A tryptophan in a loop of barstar, the bacterial inhibitor of the ribonuclease barnase, marks the site targeted here, beside a helix bearing aspartates and a histidine. The binder is a 78-residue minibinder. All structures and binding effects below are computed, not measured.

Target sequence: MKTTFIIDGQNVSDIPSFYSEINRVFMADEDWKLGPSLDALNDMFHGGVGAIKGDEPVTLIWKDMEKNRGDLGLEVTRKFYQEKLKHPGIYDVPGIKQSLIELENGTGPTYFDIVLQIIADHANIELLAR

Starting binder: GLNVVYIPYAKISRMVAGYYSEEEREELRLDLAEVNRPFFRSGEPPDPAAVEAIFEKYPKVKEAFEELRAGGELDGPR

In silico complex, binder last:
């Protein structure tokens, strides 16, 4: 028995719309919504909040995933880090500056790559590109 | 008190699984979801009193959190 979730990549073009789709798919039964937090996303996939419960097998179908690789690519990721640099009381500025260097070098992950790694960190989730 | 950004359920749950019953682990999941909600919703730190209540209710969770902090494994928010 598997629970199946579908991310519709046609609804995703940037980080805000990615989280709109995440909230539509996984937070529908909650009376609140995730903000655009990778930490929240990780705990959600681990079963801490939202529709995924515990470590039971899950199939995650990501429709138009290759489109979203571009949508959440280099430019989006650069802006993501640049915005965090404006809030040094919250974020690790030296660490973020290093992440930007690695992003621009092509040695560090895009936002899309980070999302894929978060999903991959949960062995009960089988990701299917469509 | 403590400078807590959120209590990482993913890491904590794995560290404490052997100390709590299945029912207690489900309660912990729900309690952490509640405590972490301000951070997950809007990036606001959790209520310090709510964090202290969690640590009092779940002493092994407090121990696990302190181990993560001491080991430098409580990375800043992403």
């Amino acid at each position: 028995m598997k629970t199946t979730f579908i991310i519709d990549g046609q609804n995703v073009s940037d980080i805000p719309s990615f989280y709109s789709e995440i909230n539509r798919v996984f937070m529908a039964d909650e009376d609140w919504k995730l903000g655009p937090s990778l930490d929240a996303l990780n705990d959600m996939f681990h079963g801490g909040v939202g529709a995924i419960k515990g470590d039971e097998p899950v199939t995650l179908i990501w429709k138009d995933m290759e489109k979203n690789r571009g949508d959440l690519g280099l430019e989006v990721t650069r802006k993501f880090y640049q915005e965090k640099l404006k809030h040094p009381g919250i974020y690790d500025v030296p660490g973020i500056k290093q992440s930007l260097i690695e992003l621009e070098n092509g040695t560090g992950p895009t936002y899309f790559d980070i999302v894929l790694q978060i999903i991959a960190d949960h062995a009960n989730i089988e990701l299917l590109a469509r | 008190g403590l400078n807590v950004v959120y209590i990482p359920y993913a890491k904590i749950s794995r560290m404490v699984a052997g100390y709590y019953s299945e029912e207690e682990r489900e309660e912990l999941r729900l309690d952490l979801a509640e405590v972490n909600r301000p951070f997950f919703r809007s990036g606001e730190p959790p209520d310090p009193a709510a964090v202290e209540a969690i640590f009092e209710k779940y002493p092994k969770v407090k121990e696990a959190f302190e181990e993560l902090r001491a080991g430098g494994e409580l990375d800043g928010p992403r």

At the start, the binder's first helix meets target Asp43 and His46, its second helix covers target Trp32, and its tail reaches target Asp39 and Tyr91.

## Mutant 1: positions 37 and 39

With methionine in place of Arg37 and leucine in place of Phe39, predicted affinity probably stays level with the start. In the second helix, Met37 still lies against target Trp32, while Leu39 lets go of target Asp39. The binder shifts, gaining contact around target Ile90 and losing some at His46. Neither replacement is kept.

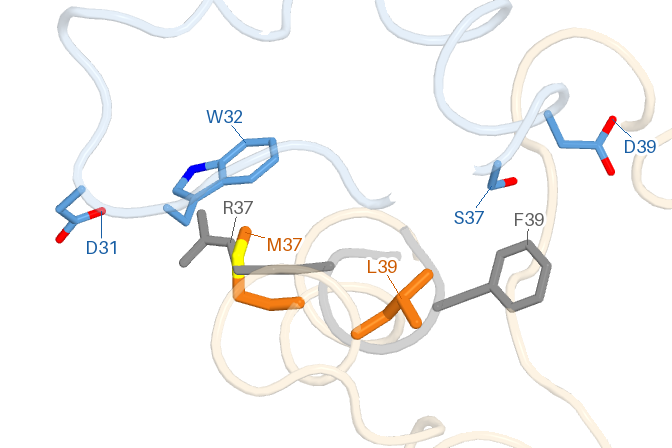
Met37 and Leu39 near target Trp32 and Asp39, with old side chains gray, new ones orange and target residues blue. Each close-up shows one of several predicted models, with close polar atoms joined by dashes; the description keeps to bonds found in a majority of the models.

## Mutant 2: position 10

Applied to the start, isoleucine in place of Ala10 strongly disfavors modelled binding. Ala10, in the first helix, touches target His46 and hydrogen-bonds through its backbone to target Asp43. The mutant cannot be placed reliably, which suggests there is no room for a branched side chain. Alanine stays.

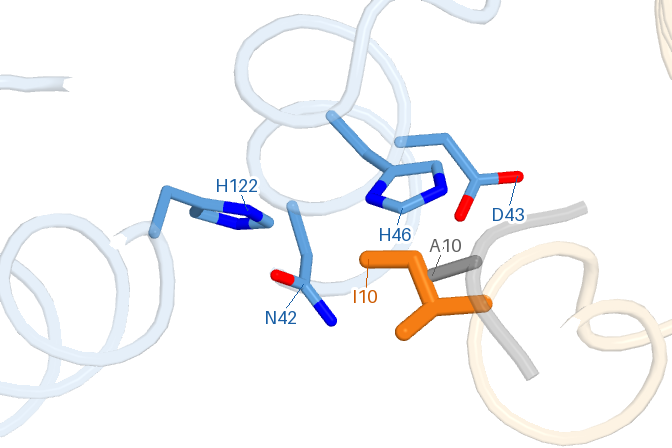
Isoleucine in place of Ala10, near target Asp43 and His46.

## Mutant 3: position 6

With glutamine in place of Tyr6, computed affinity hardly moves. The loop tyrosine rests on target Asp39, which glutamine only grazes. Binder Tyr9 and Ala10 lose their backbone hydrogen bonds to target Asp43, at little apparent cost. The start is retained.

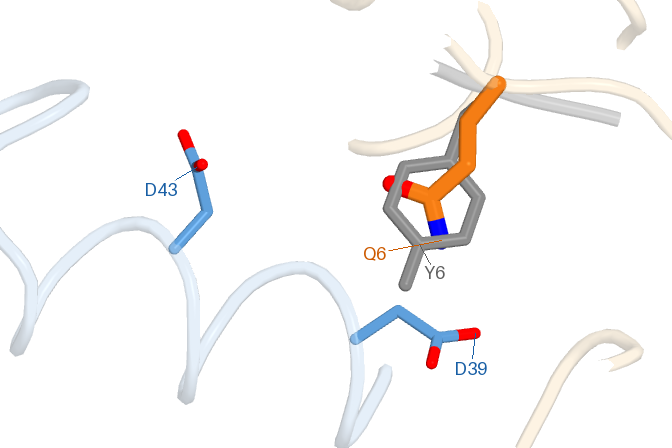
Glutamine in place of Tyr6, near target Asp39 and Asp43.

## Mutant 4: position 78

Leucine in place of Arg78 is predicted to leave the binder far less potent than the start. The terminal arginine contacts target Leu38 and forms a salt bridge with target Asp39, whereas the mutant has no dependable binding geometry. This version of the interface may rely on that charge pair, and arginine stays.

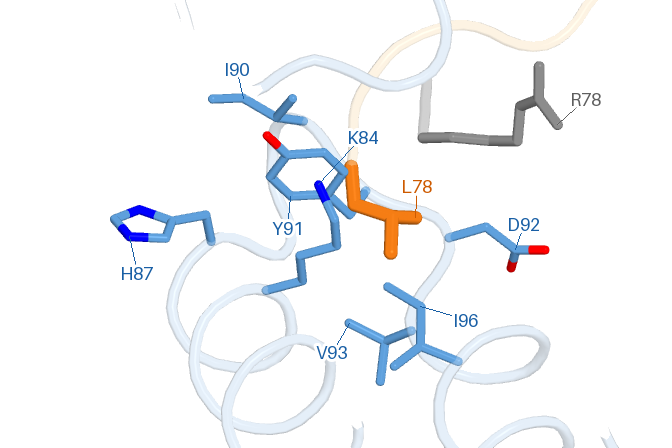
Leucine in place of Arg78, overlaid on the earlier design's pose, near target Lys84, Ile90 and Tyr91.

## Mutant 5: position 41

With alanine in place of Arg41, predicted affinity probably rises above the start. This second-helix position keeps its contact with target Trp32 but loses a backbone hydrogen bond to target Gly35, while binder Arg37 gains a salt bridge to target Asp31. A small side chain may let the helix settle more comfortably. This becomes the best design so far.

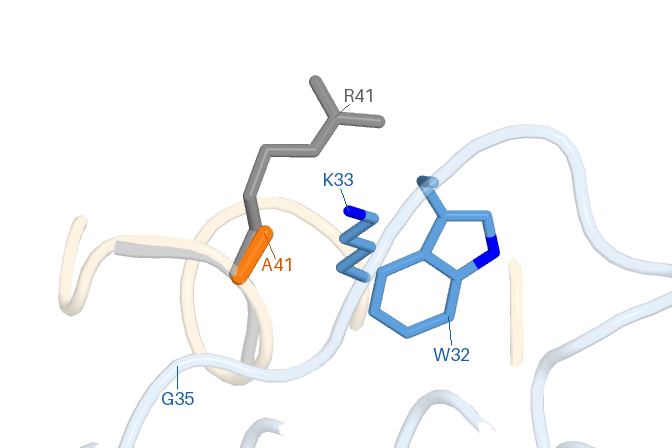
Alanine in place of Arg41, near target Trp32 and Gly35.

## Mutant 6: position 6

Applied to the best design so far, lysine in place of Tyr6 strongly disfavors computed binding. Both side chains lie against target Asp39, and lysine forms no salt bridge there. Binder Tyr9 loses its backbone bond to target Asp43, but that was tolerated with glutamine, so the contacts leave the drop unexplained. Tyrosine stays.

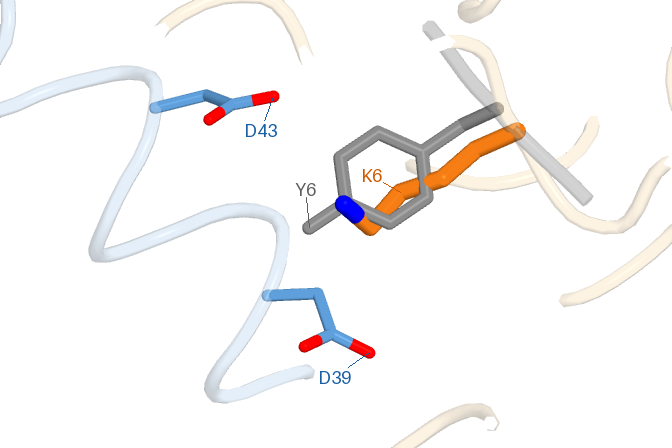
Lysine in place of Tyr6, near target Asp39 and Asp43.

## Mutant 7: position 40

With histidine in place of Phe40, modelled affinity moves upward. The second-helix phenylalanine sits among target Trp32, Asp39, Ala40, Asp43 and Val49. Histidine gives up Val49 but adds a hydrogen bond to Asp43, so a polar ring seems to suit this partly acidic pocket. Binder Arg14 also gains a hydrogen bond to target His122. His40 is carried forward with Ala41.

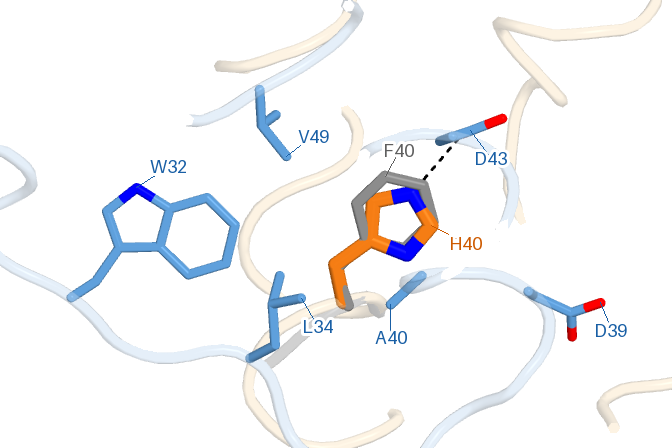
Histidine in place of Phe40, among target Trp32, Asp43 and Val49.

## Mutant 8: position 29

Phenylalanine in place of Arg29 is expected to make the binder far less potent than the best design so far. In the second helix, Arg29 rests on target Gly48, near the like charge of target Lys53. Removing that repulsion might seem useful, yet no convincing pose emerges. This loop surface may accommodate a flexible chain better than a rigid ring. Arginine stays.

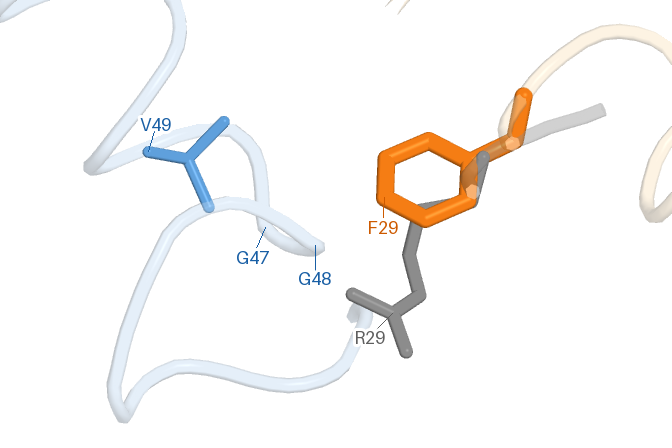
Phenylalanine in place of Arg29, near target Gly47, Gly48 and Val49.

## Mutant 9: positions 40 and 65

With tyrosine in place of both His40 and Phe65, predicted affinity probably rises above the best design so far. Tyr40 keeps the hydrogen bond to target Asp43 and regains target Val49, combining histidine's polarity with phenylalanine's reach. Position 65, in the fourth helix, has no lasting target contact either way. The contacts point toward Tyr40, but the replacements are not tested separately. Both are carried forward.

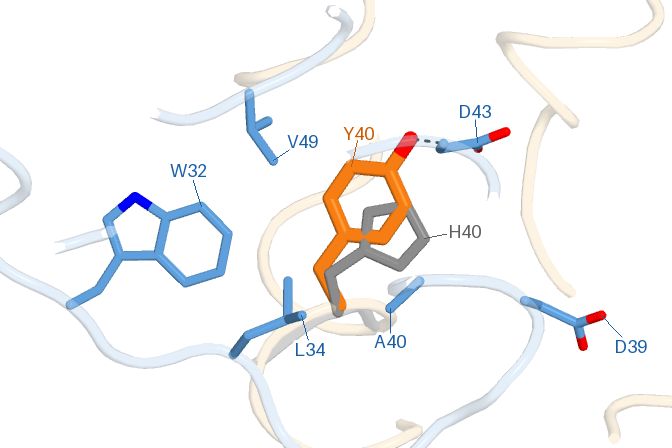
Tyrosine in place of His40, among target Trp32, Asp43 and Val49.

## Mutant 10: positions 6 and 41

Applied to the best design so far, asparagine in place of Tyr6 and tryptophan in place of Ala41 disfavor modelled binding. Asn6 leaves target Asp39 and only brushes Asp43, while Trp41 still meets target Trp32. Lost packing, added bulk or both could be responsible. Neither is kept.

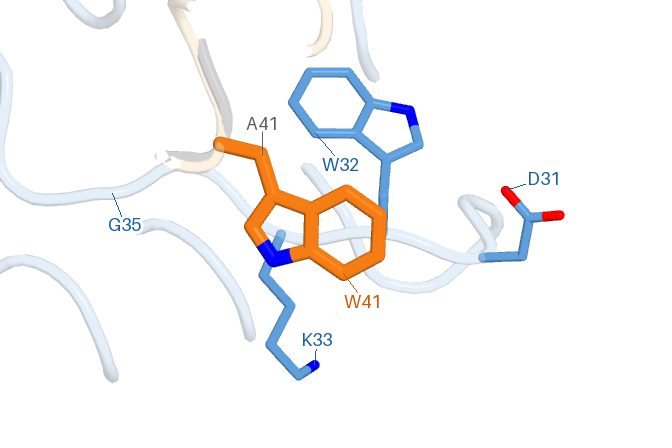
Tryptophan in place of Ala41, near target Trp32 and Lys33.

## Mutant 11: positions 14 and 19

With lysine in place of Arg14 and phenylalanine in place of Tyr19, computed affinity is essentially unchanged. Both sit in the first helix, where position 19 makes no persistent target contact. Lys14 retains target His46 but loses arginine's hydrogen bonds to target His122 and the Asp121 backbone, so those appear dispensable. The pair is set aside.

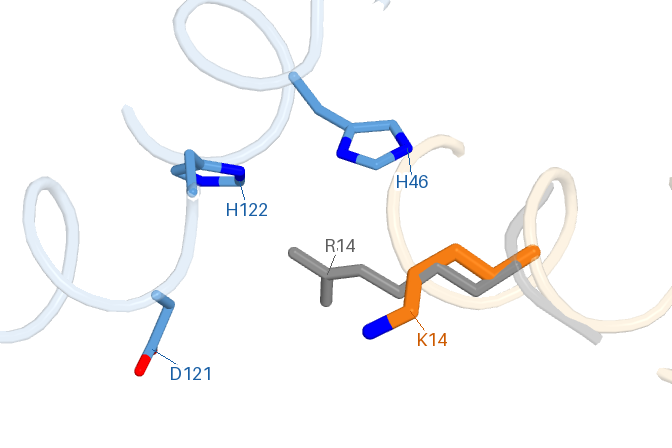
Lysine in place of Arg14, near target His46, Asp121 and His122.

## Mutant 12: positions 39 and 41

Histidine in place of Phe39 and aspartate in place of Ala41 may lower predicted potency relative to the best design so far. His39 hydrogen-bonds to target Asp39, where phenylalanine only packed, and Asp41 restores the backbone bond to target Gly35. Binder Arg78, however, loses its packing against target Asp39 and its bond to Lys84. Added negative charge may suit this acidic site poorly, though neither replacement is isolated. Both are dropped.

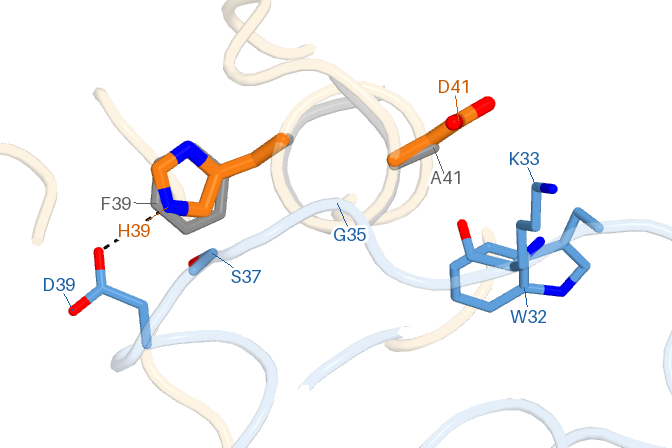
His39 and Asp41 near target Trp32, Gly35 and Asp39.

## Mutant 13: positions 9 and 37

With phenylalanine in place of Tyr9 and glutamine in place of Arg37, modelled affinity probably stays level with the best design so far. In the first helix, Phe9 preserves the contacts with target Asp43, His46 and Gly48 and adds Gly47, suggesting the hydroxyl matters little. Gln37 still leans on target Trp32. Neither is adopted.

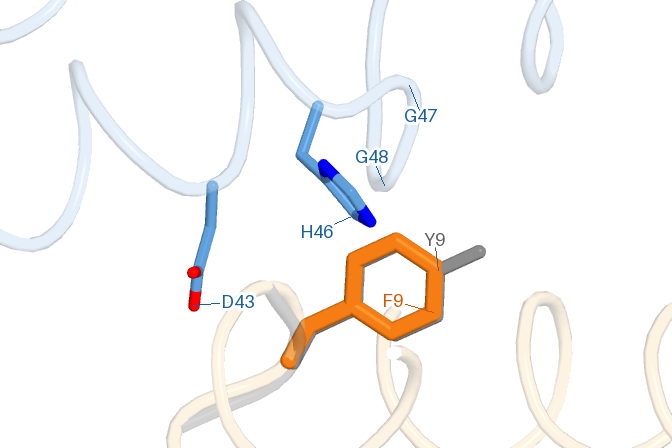
Phenylalanine in place of Tyr9, near target Asp43, His46 and Gly48.

## Mutant 14: position 33

Applied to the best design so far, glutamate in place of Ala33 is predicted to be binding-neutral. The second-helix alanine skims target Gly48 and Val49. Glutamate rests against Val49 but approaches target Glu30, so repulsion may offset the closer fit. Alanine stays.

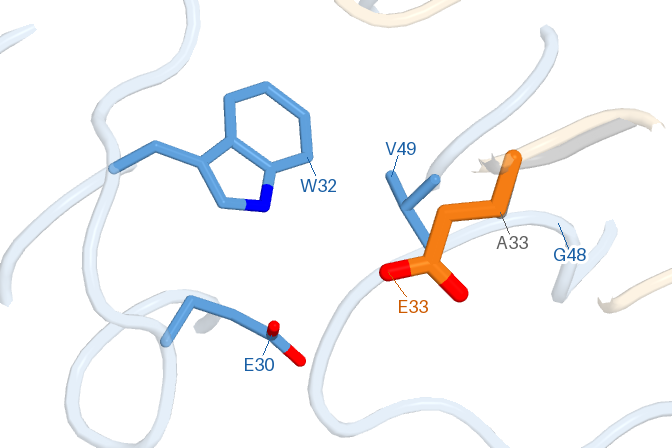
Glutamate in place of Ala33, near target Glu30 and Val49.

## Mutant 15: position 77

With leucine in place of Pro77, expected affinity holds about steady. Either tail residue offers a nonpolar surface to target Tyr91, which may be all this contact needs. Proline is retained.

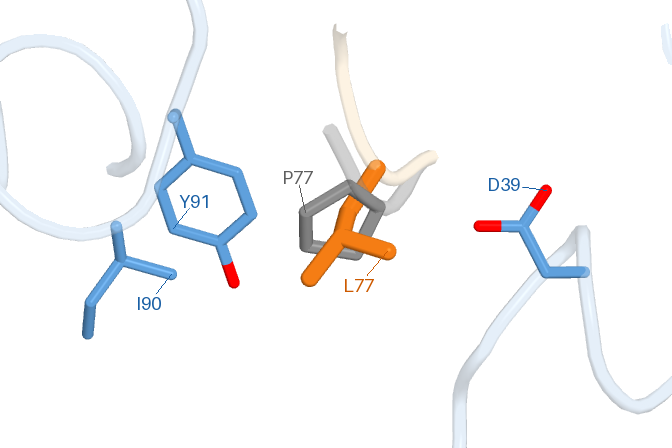
Leucine in place of Pro77, near target Ile90 and Tyr91.

## Mutant 16: positions 14 and 78

Lysine in place of Arg14 and leucine in place of Arg78 may leave computed potency about equal to the best design so far. Lys14 again loses the bonds to target Asp121 and His122. Leu78 trades the salt bridge with target Asp39 for packing among target Leu38, Phe80 and Lys84, while its backbone bonds to Leu38 and Asp39. The contrast with mutant 4 suggests that the surrounding design determines whether leucine is tolerated. Neither replacement is kept.

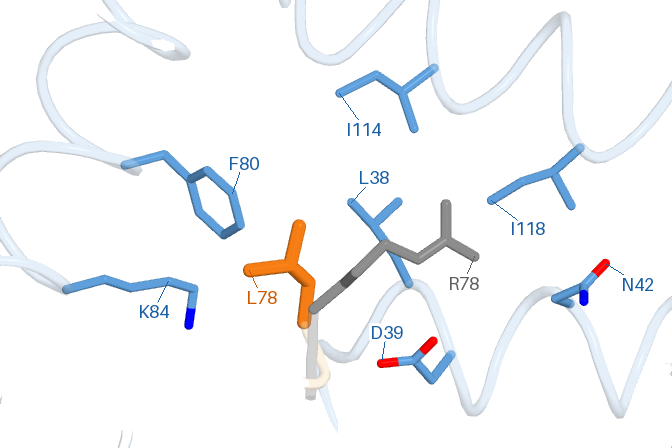
Leucine in place of Arg78, near target Leu38, Phe80 and Lys84.

## Mutant 17: position 37

With lysine in place of Arg37, predicted affinity probably stays level with the best design so far. Lysine lies along target Trp32, as arginine, methionine and glutamine do, so a long side chain seems sufficient, with or without positive charge. Arginine stays.

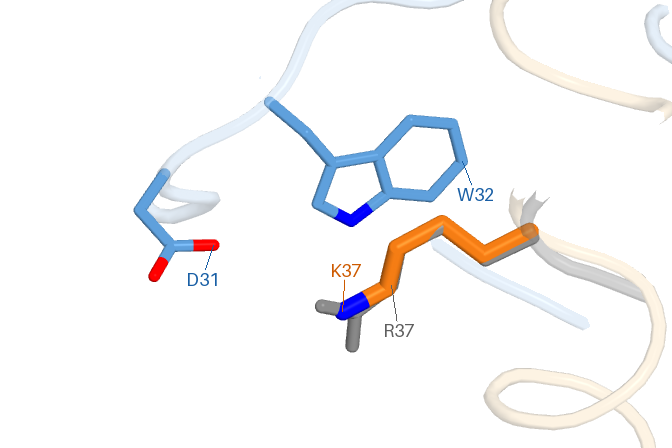
Lysine in place of Arg37, near target Asp31 and Trp32.

## What the predictions favor

The best design overall is mutant 9, carrying Tyr40, Ala41 and Tyr65. It is predicted to bind far better than the start, with a confidently modelled interface.

Final binder: GLNVVYIPYAKISRMVAGYYSEEEREELRLDLAEVNRPFYASGEPPDPAAVEAIFEKYPKVKEAYEELRAGGELDGPR

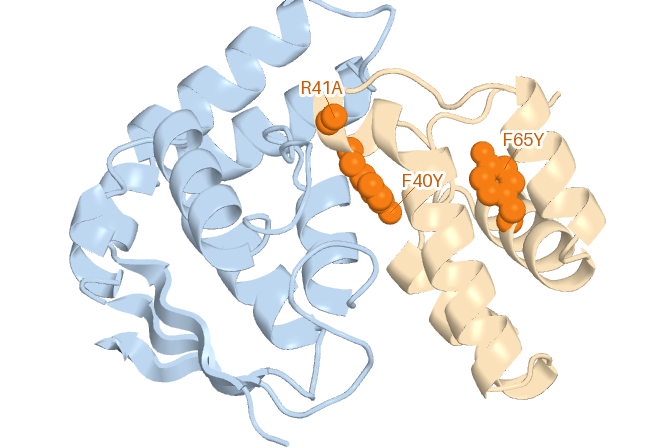
The final complex, with barstar pale blue, the binder pale orange and side chains that differ from the start as orange spheres.

The predictions favor a ring at binder position 40 that packs beside target Trp32 and hydrogen-bonds to target Asp43, with a small alanine next to it at 41. Against target Asp43 and His46, they favor a compact residue at binder position 10 and accept either tyrosine or phenylalanine at 9. Binder positions 14, 37 and 77 tolerate the similar side chains tried. At position 78, arginine pairs with target Asp39, and leucine is tolerated only in the later design, alongside Lys14.

The replacements to avoid are isoleucine at 10, phenylalanine at 29 and lysine at 6, even though a positive charge looks suited to an acidic target. Bulk or negative charge at 41 is also suspect, though that evidence comes only from paired replacements.